The target is a BON domain-containing protein from Planctomycetota: MIDMPLDDRVLTALERNPHIARRNLRFETSDGRVTLRGVVNTYYQKQMAQEALRHIDGVDEIANELEVCWG

The starting binder is a nanobody, numbered sequentially along its chain: EVQLVESGGGVVQPGGSLRLSCAASGFISSNDTMYWYRQAAGIERELIAAIRSDGTAFYVDSVKGRFTISRDNSENTMYLQMNSLRAEDTGLYYCARRLSDPERGWFDVDLIWGQGTLVTVSS

All structures and outcomes described here come from computation, not from experiment.

## Candidate 1: R52Y/G105Y/V109T

In the starting binder, Arg52 of CDR2 forms salt bridges with target Asp7 and Asp8, and Gly105 of CDR3 grazes target Glu28. Val109 nestles among target Leu14, Glu15, Arg22, Leu25 and Phe27. The thing to know about R52Y/G105Y/V109T is that it greatly weakens the predicted interaction. No reliable pose emerges, so lost charge pairing and a hydroxyl in a largely nonpolar site are only possible causes. The starting design remains the incumbent, the best so far.

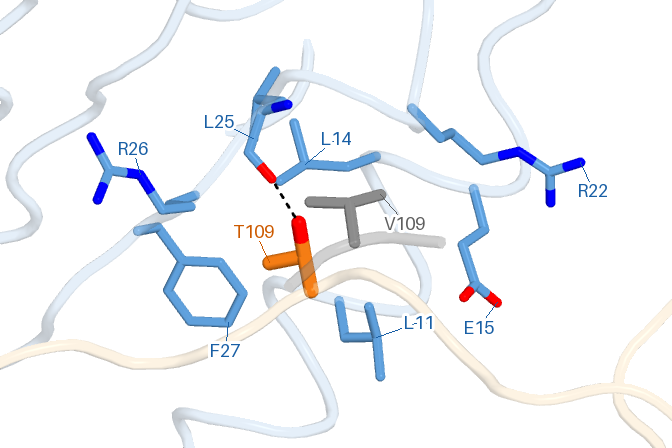
V109T beside target Leu14, Leu25 and Phe27, with the old side chain gray, the new one orange and target residues blue. Only one of the repeated predictions is pictured each time, with dashes for its possible hydrogen bonds; the text goes by what most predictions agree on, which may be fewer bonds.

## Candidate 2: R52D/W106Y/D110E

Binder Arg52 pairs with the target's aspartates, Trp106 lies across target Arg26, Phe27, Glu28, Thr35 and Arg37, and Asp110 brushes target Arg22. Consider R52D/W106Y/D110E, which is predicted to worsen binding sharply. Asp52 finds no lasting partner, Tyr106 covers only target Arg26 and Glu28, and Glu110 stays peripheral. Charge reversal beside an acidic patch is a likely cost, though it is not tested alone.

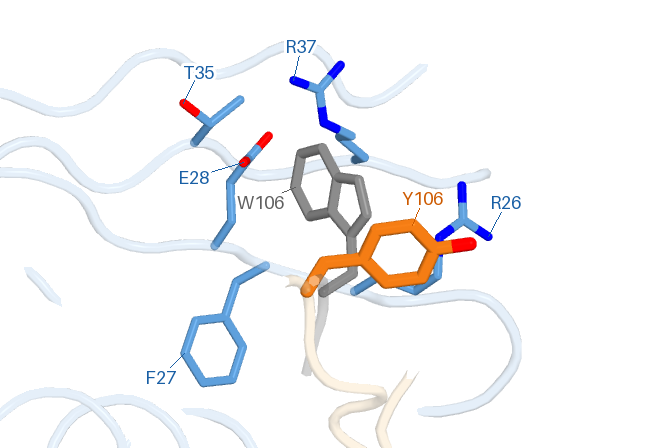
W106Y against target Arg26, Phe27, Glu28, Thr35 and Arg37.

## Candidate 3: F58N

Phe58 of CDR2 rests on the target loop formed by Asp3, Met4 and Pro5. The F58N variant shows reduced binding in the model. Asn58 keeps target Met4 and Pro5 but loses Asp3, and the binder shifts, parting its Thr33 from target Asp8. A small amide probably covers this mostly nonpolar surface less well than a ring.

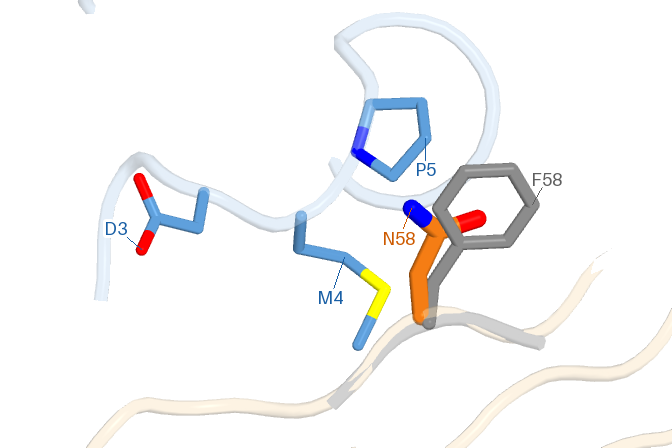
F58N near target Asp3, Met4 and Pro5, with the old binder laid onto the new pose.

## Candidate 4: T33V

Thr33 of CDR1 hydrogen-bonds to target Asp8, and valine exchanges its hydroxyl for a methyl group. With T33V, the binder's predicted hold on the target loosens. Val33 only skims target Asp8, and binder Phe58 slips off target Asp3. Since threonine and valine are similar in size, the missing hydrogen bond is the likeliest explanation.

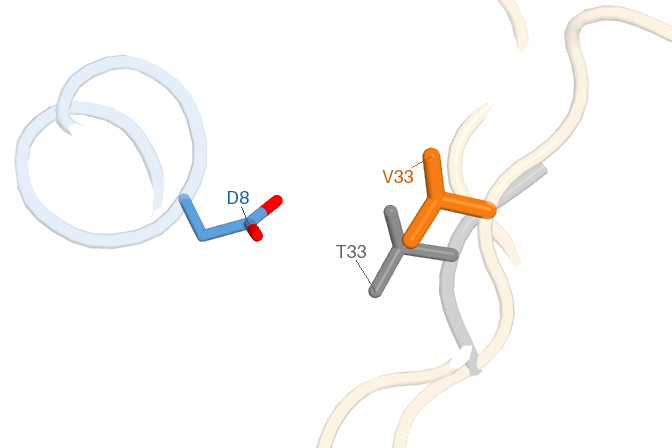
T33V beside target Asp8.

## Candidate 5: F58N/W106A/F107Y

Binder Phe58 covers the target's Asp3–Pro5 loop and Trp106 spans its strands. Phe107 meets target Asp7 and Phe27, bonding to the latter backbone to backbone. The thing to know about F58N/W106A/F107Y is that it weakens the modelled interaction. Asn58 again loses target Asp3, Ala106 reaches only target Arg26, and Tyr107 retains just the backbone bond. Reduced packing is a plausible cause, but F58N is unfavorable alone, so the share of the others is unclear.

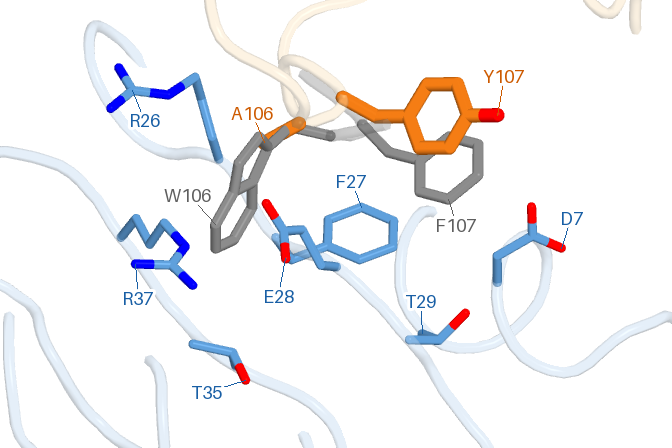
W106A/F107Y with target Asp7, Arg26, Phe27, Glu28 and Arg37.

## Candidate 6: T33H/F58P/L111R

Binder Thr33 bonds to target Asp8, Phe58 sits on the Asp3–Pro5 loop, and Leu111 of CDR3 leans against target Leu11 and Glu15. Consider T33H/F58P/L111R, which is expected to make binding much worse. His33 merely grazes target Asp7, Pro58 keeps target Met4 and Pro5, and Arg111 makes no steady contact despite the nearby glutamate. Losses in separate loops probably add up.

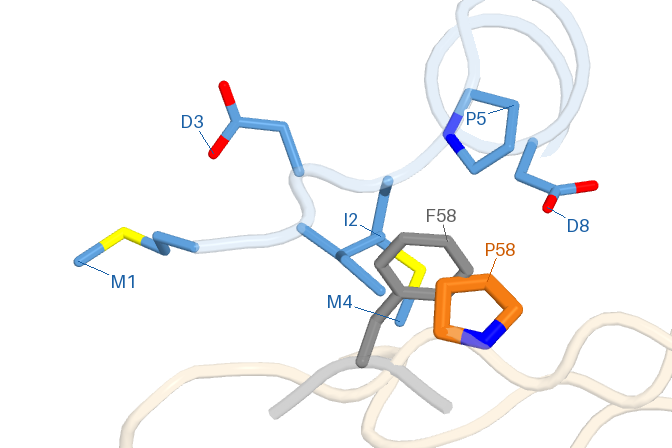
F58P near target Asp3, Met4, Pro5 and Asp8.

## Candidate 7: Y35W/F58T/Y59N

Tyr35 of CDR1 hydrogen-bonds to target Asp8 and touches target Thr12. Binder Phe58 covers the Asp3–Pro5 loop, while Tyr59 just reaches target Met1. The Y35W/F58T/Y59N variant shows greatly reduced predicted binding. The complex cannot be placed with confidence. Tryptophan's greater bulk and lack of a hydroxyl may compound the loss of the ring at position 58.

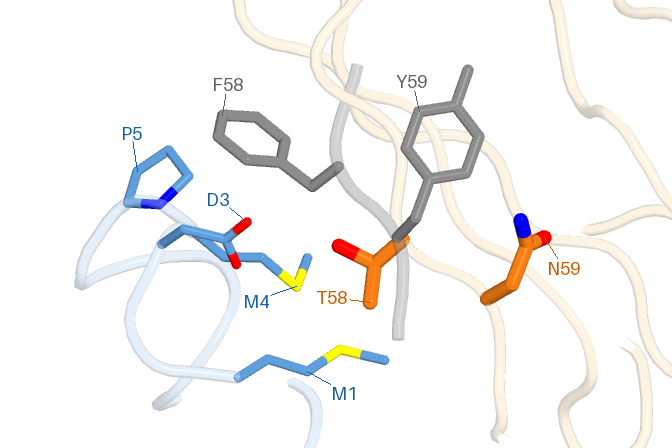
F58T/Y59N with target Met1, Asp3, Met4 and Pro5.

## Candidate 8: D108E

Asp108 of CDR3 makes only glancing contact with target Leu11, Leu25 and Arg26. With D108E, the binder's computed hold tightens, and this candidate becomes the incumbent. Glu108 has the same light contacts, while binder Asp110 now settles against target Arg22. The longer side chain may place its charge better near target Arg26, but the contacts do not clearly explain the gain.

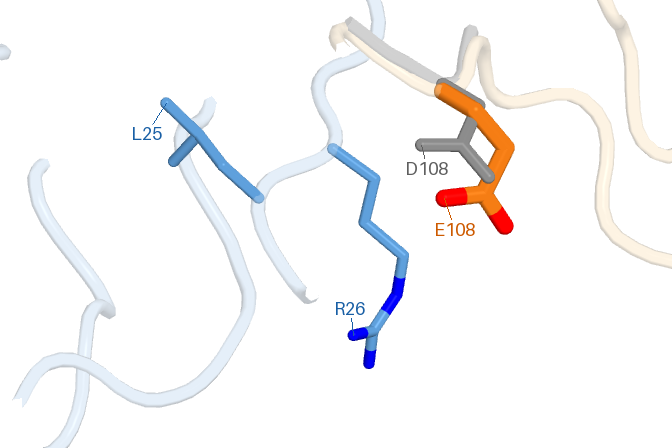
D108E beside target Leu25 and Arg26.

## Candidate 9: R52E/R98Q/V109N

Binder Arg52 and Arg98, the latter in CDR3, both pair with target Asp7 and Asp8. Val109 occupies the site lined by target Leu14, Leu25 and Phe27. The thing to know about R52E/R98Q/V109N is that it severely weakens the predicted interaction. No dependable pose remains. Plausibly, the target's aspartates repel Glu52, and its nonpolar side chains offer Asn109 little in return for shedding water.

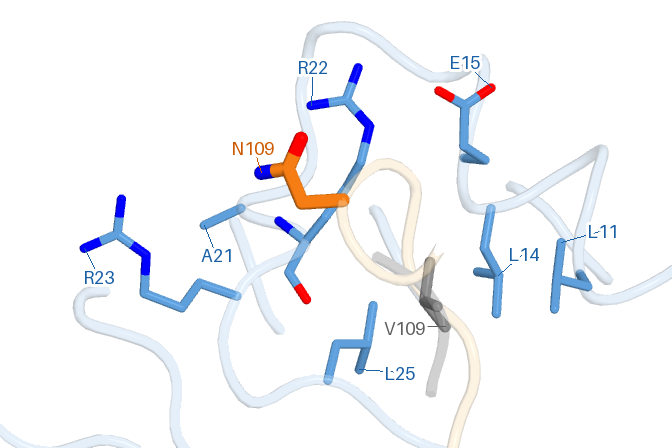
V109N among target Leu11, Leu14, Glu15 and Leu25, with the variant laid onto the earlier design's pose.

## Candidate 10: M34L/R104D/W106F

Neither Met34 of CDR1 nor Arg104 of CDR3 has a steady target contact. In the incumbent, Trp106 lies on target Arg26, Glu28 and Arg37. Consider M34L/R104D/W106F, which is predicted to improve binding and is carried forward.

Asp104 forms salt bridges with target Arg26 and Arg37, Phe106 adds target Phe27 and Thr35, and Leu34 stays out of contact. Binder Thr33 lets go of target Asp8, so that bond appears dispensable here. Matching a basic patch with an acid is the most evident benefit, although this candidate cannot separate the mutations.

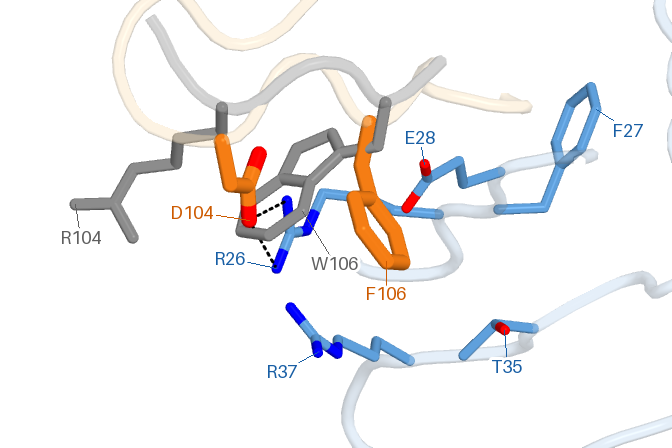
R104D/W106F against target Arg26, Phe27, Glu28, Thr35 and Arg37.

## Candidate 11: Y35M/R52H/L111D

These binder residues all face the target's helix: Tyr35 meets its Asp8 and Leu11, Arg52 its Asp7 and Asp8, and Leu111 its Leu11 and Glu15. The Y35M/R52H/L111D variant shows far poorer computed binding. No trustworthy pose results. The acidic helix presumably loses polar partners while being offered another negative charge near its Glu15.

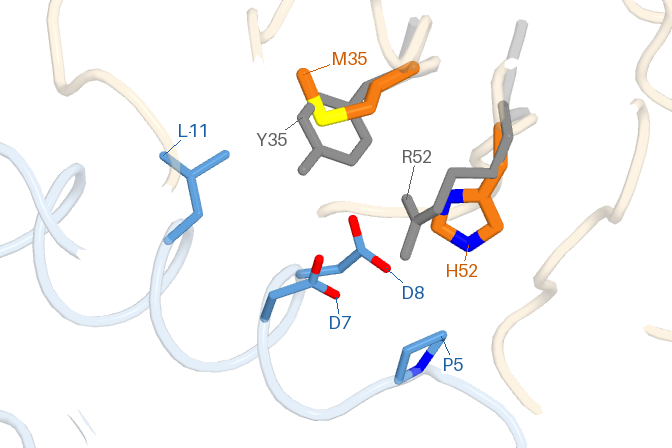
Y35M/R52H near target Pro5, Asp7, Asp8 and Leu11, with the variant laid onto the earlier design's pose.

## Candidate 12: R98V/F106M/E108L

Binder Arg98 pairs with target Asp7 and Asp8 and touches target Leu11. Phe106 spans the target's strands, and Glu108 rests against target Arg26. With R98V/F106M/E108L, the modelled hold loosens. Val98 retains only target Leu11, whereas Met106 and Leu108 keep their predecessors' partners. Binder Arg52 also loses target Asp7, and CDR3 draws away from target Arg22. Valine's short reach, the missing ring and the lost charge at position 108 could each contribute.

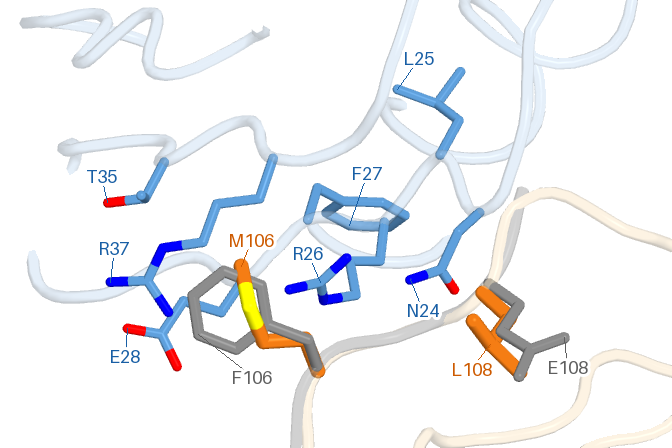
F106M/E108L with target Leu25, Arg26, Phe27, Glu28 and Arg37.

## Candidate 13: D104R

Binder Asp104 bridges target Arg26 and Arg37, and this mutation restores the original arginine. The thing to know about D104R is that it greatly weakens the predicted interaction. Arg104 puts a positive charge close to target Arg26, which also loses its salt bridge with binder Asp101. Because the mutation stands alone, it is good evidence that charge complementarity matters here and contributes to the gain in candidate 10.

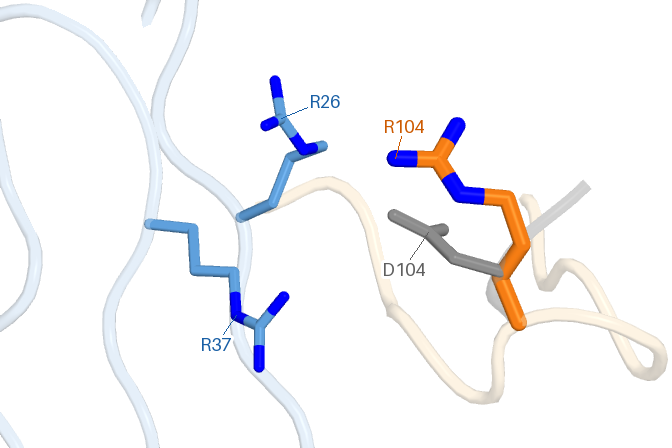
D104R beside target Arg26 and Arg37.

## Candidate 14: Y35V

Binder Tyr35 hydrogen-bonds to target Asp8 and presses against both it and target Leu11. Consider Y35V, which is expected to worsen binding drastically. This mutation alone leaves the binder without a credible pose. Valine probably lacks both the reach and the hydroxyl this site needs, a reading consistent with the candidates that carry tryptophan or methionine here.

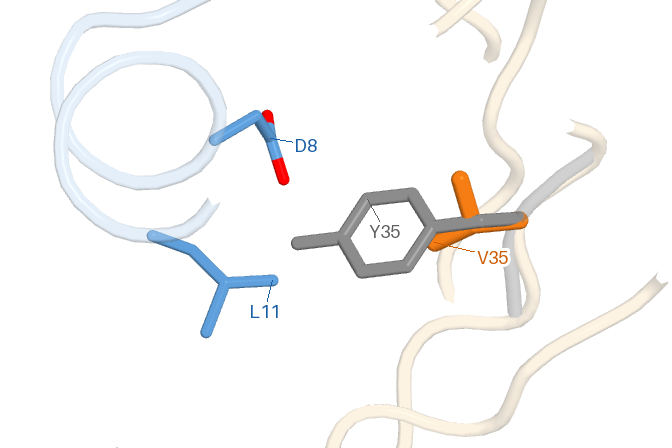
Y35V near target Asp8 and Leu11, with the variant laid onto the earlier design's pose.

## Candidate 15: S30N

Ser30 of CDR1 makes no lasting contact with the target. The S30N variant shows essentially unchanged predicted binding, and the incumbent stays. Asn30 finds no partner either, and contacts elsewhere shift little. An exchange of small polar residues away from the interface seems to matter little.

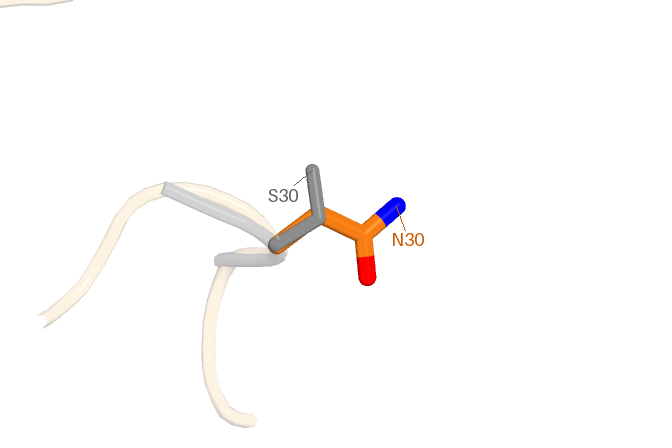
S30N, with no target residue close enough to be drawn.

## Candidate 16: S53G/R98M/S100R

Ser53 of CDR2 and Ser100 of CDR3 have no steady target partners, while Arg98 pairs with target Asp7 and Asp8 and touches target Leu11. With S53G/R98M/S100R, the predicted hold tightens, giving a new incumbent.

Met98 lies against target Leu11 and Phe27, and binder Asp110 gains target Arg23. Gly53 and Arg100 remain out of contact, and Arg52 loses target Asp7. Methionine may repay the lost salt bridges by reaching Phe27, which Val98 does not, although indirect effects of the other mutations cannot be excluded.

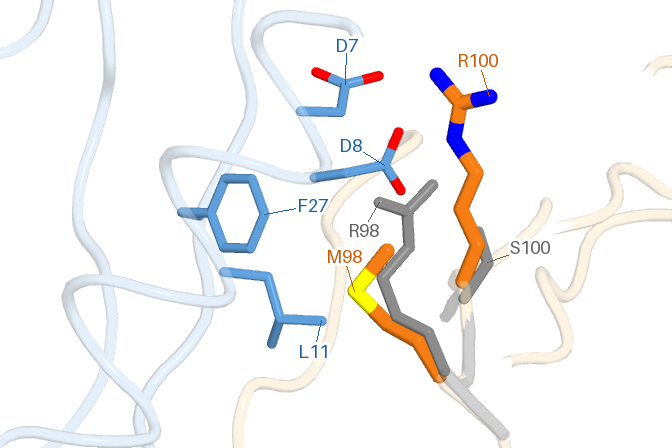
R98M/S100R with target Asp7, Asp8, Leu11 and Phe27.

## Candidate 17: Y59I/D101Q/F106D

Binder Tyr59 brushes target Asp3 and Met4, and Asp101 grazes target Arg26. Phe106 covers target Arg26, Phe27, Glu28, Thr35 and Arg37. The thing to know about Y59I/D101Q/F106D is that it weakens the computed interaction. Ile59 loses contact, and Gln101 hydrogen-bonds to target Arg26. Asp106 forms salt bridges with target Arg26 and Arg37, but covers less surface and sits near the like charge of target Glu28. Those costs may outweigh the new polar bonds.

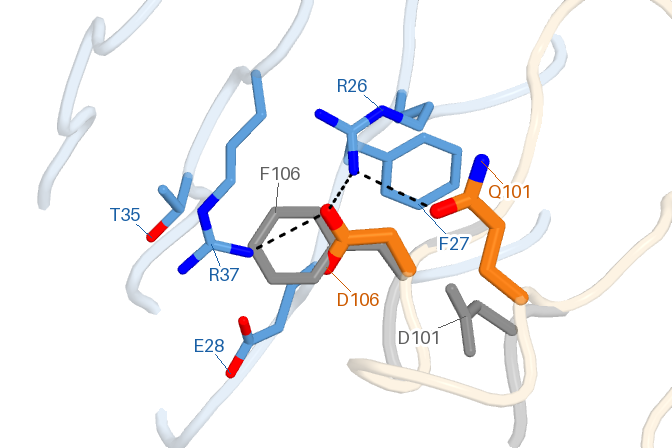
D101Q/F106D against target Arg26, Phe27, Glu28, Thr35 and Arg37.

## Candidate 18: A50R/Y59M/F106Y

In CDR2, Ala50 lightly touches target Met4 and Asp8, and Tyr59 skims target Asp3 and Met4. Binder Phe106 spans the target's strands. Consider A50R/Y59M/F106Y, which is predicted to worsen binding. Arg50 pairs with target Asp8, while binder Arg52 switches to target Asp7 and Tyr35 loses its packing against Asp8. Met59 has no steady contact, and Tyr106 keeps the ring's partners. Crowding around target Asp8 is a possible cause, though no mutation is isolated.

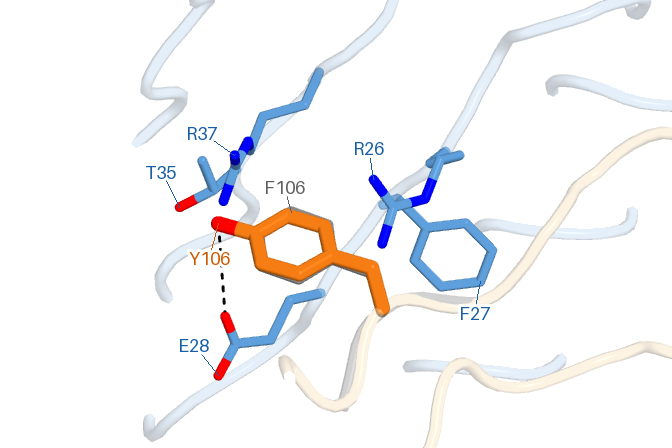
F106Y against target Arg26, Phe27, Glu28, Thr35 and Arg37.

## What the target favors

The best design is candidate 16, which carries M34L/S53G/R98M/S100R/R104D/W106F/D108E. Its interface is modelled with confidence, and it is predicted to bind far better than the starting nanobody.

Its sequence is: EVQLVESGGGVVQPGGSLRLSCAASGFISSNDTLYWYRQAAGIERELIAAIRGDGTAFYVDSVKGRFTISRDNSENTMYLQMNSLRAEDTGLYYCARMLRDPEDGFFEVDLIWGQGTLVTVSS

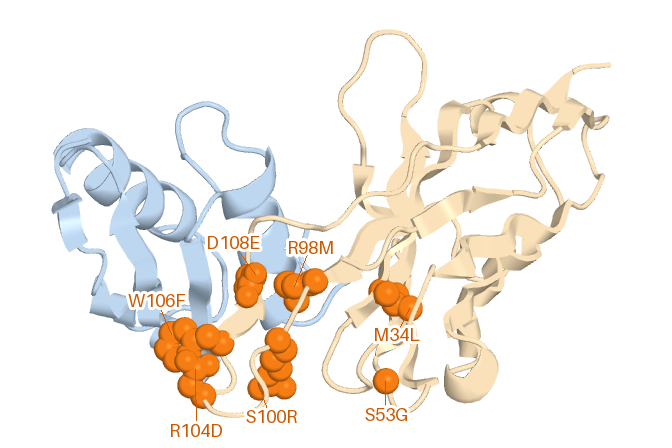
The final complex, with the target pale blue, the binder pale orange and side chains that differ from the start as orange spheres.

Along the target's helix, the predictions favor tyrosine at binder position 35 and arginine at 52, both directed at target Asp8; only the tyrosine is tested alone. Phenylalanine at 58 suits target Met4 and Pro5. Nonpolar Met98, Val109 and Leu111 cover the surface formed by target Leu11, Leu14, Leu25 and Phe27, though their support comes from combined mutations.

At the target's strands, the predictions favor aspartate at binder position 104 and glutamate at 108 near target Arg26, with phenylalanine at 106 lying across the sheet. The backbones of binder Phe107 and Val109 secure the strand edge through hydrogen bonds to target Phe27 and Leu25.

The predictions argue most directly against a positive charge at binder position 104 and against trading the rings at 35 and 58 for small side chains. More tentatively, they disfavor acids at 52, 106 or 111, polar residues at 109, and an extra arginine at 50. A new salt bridge appears most useful where it leaves existing packing intact.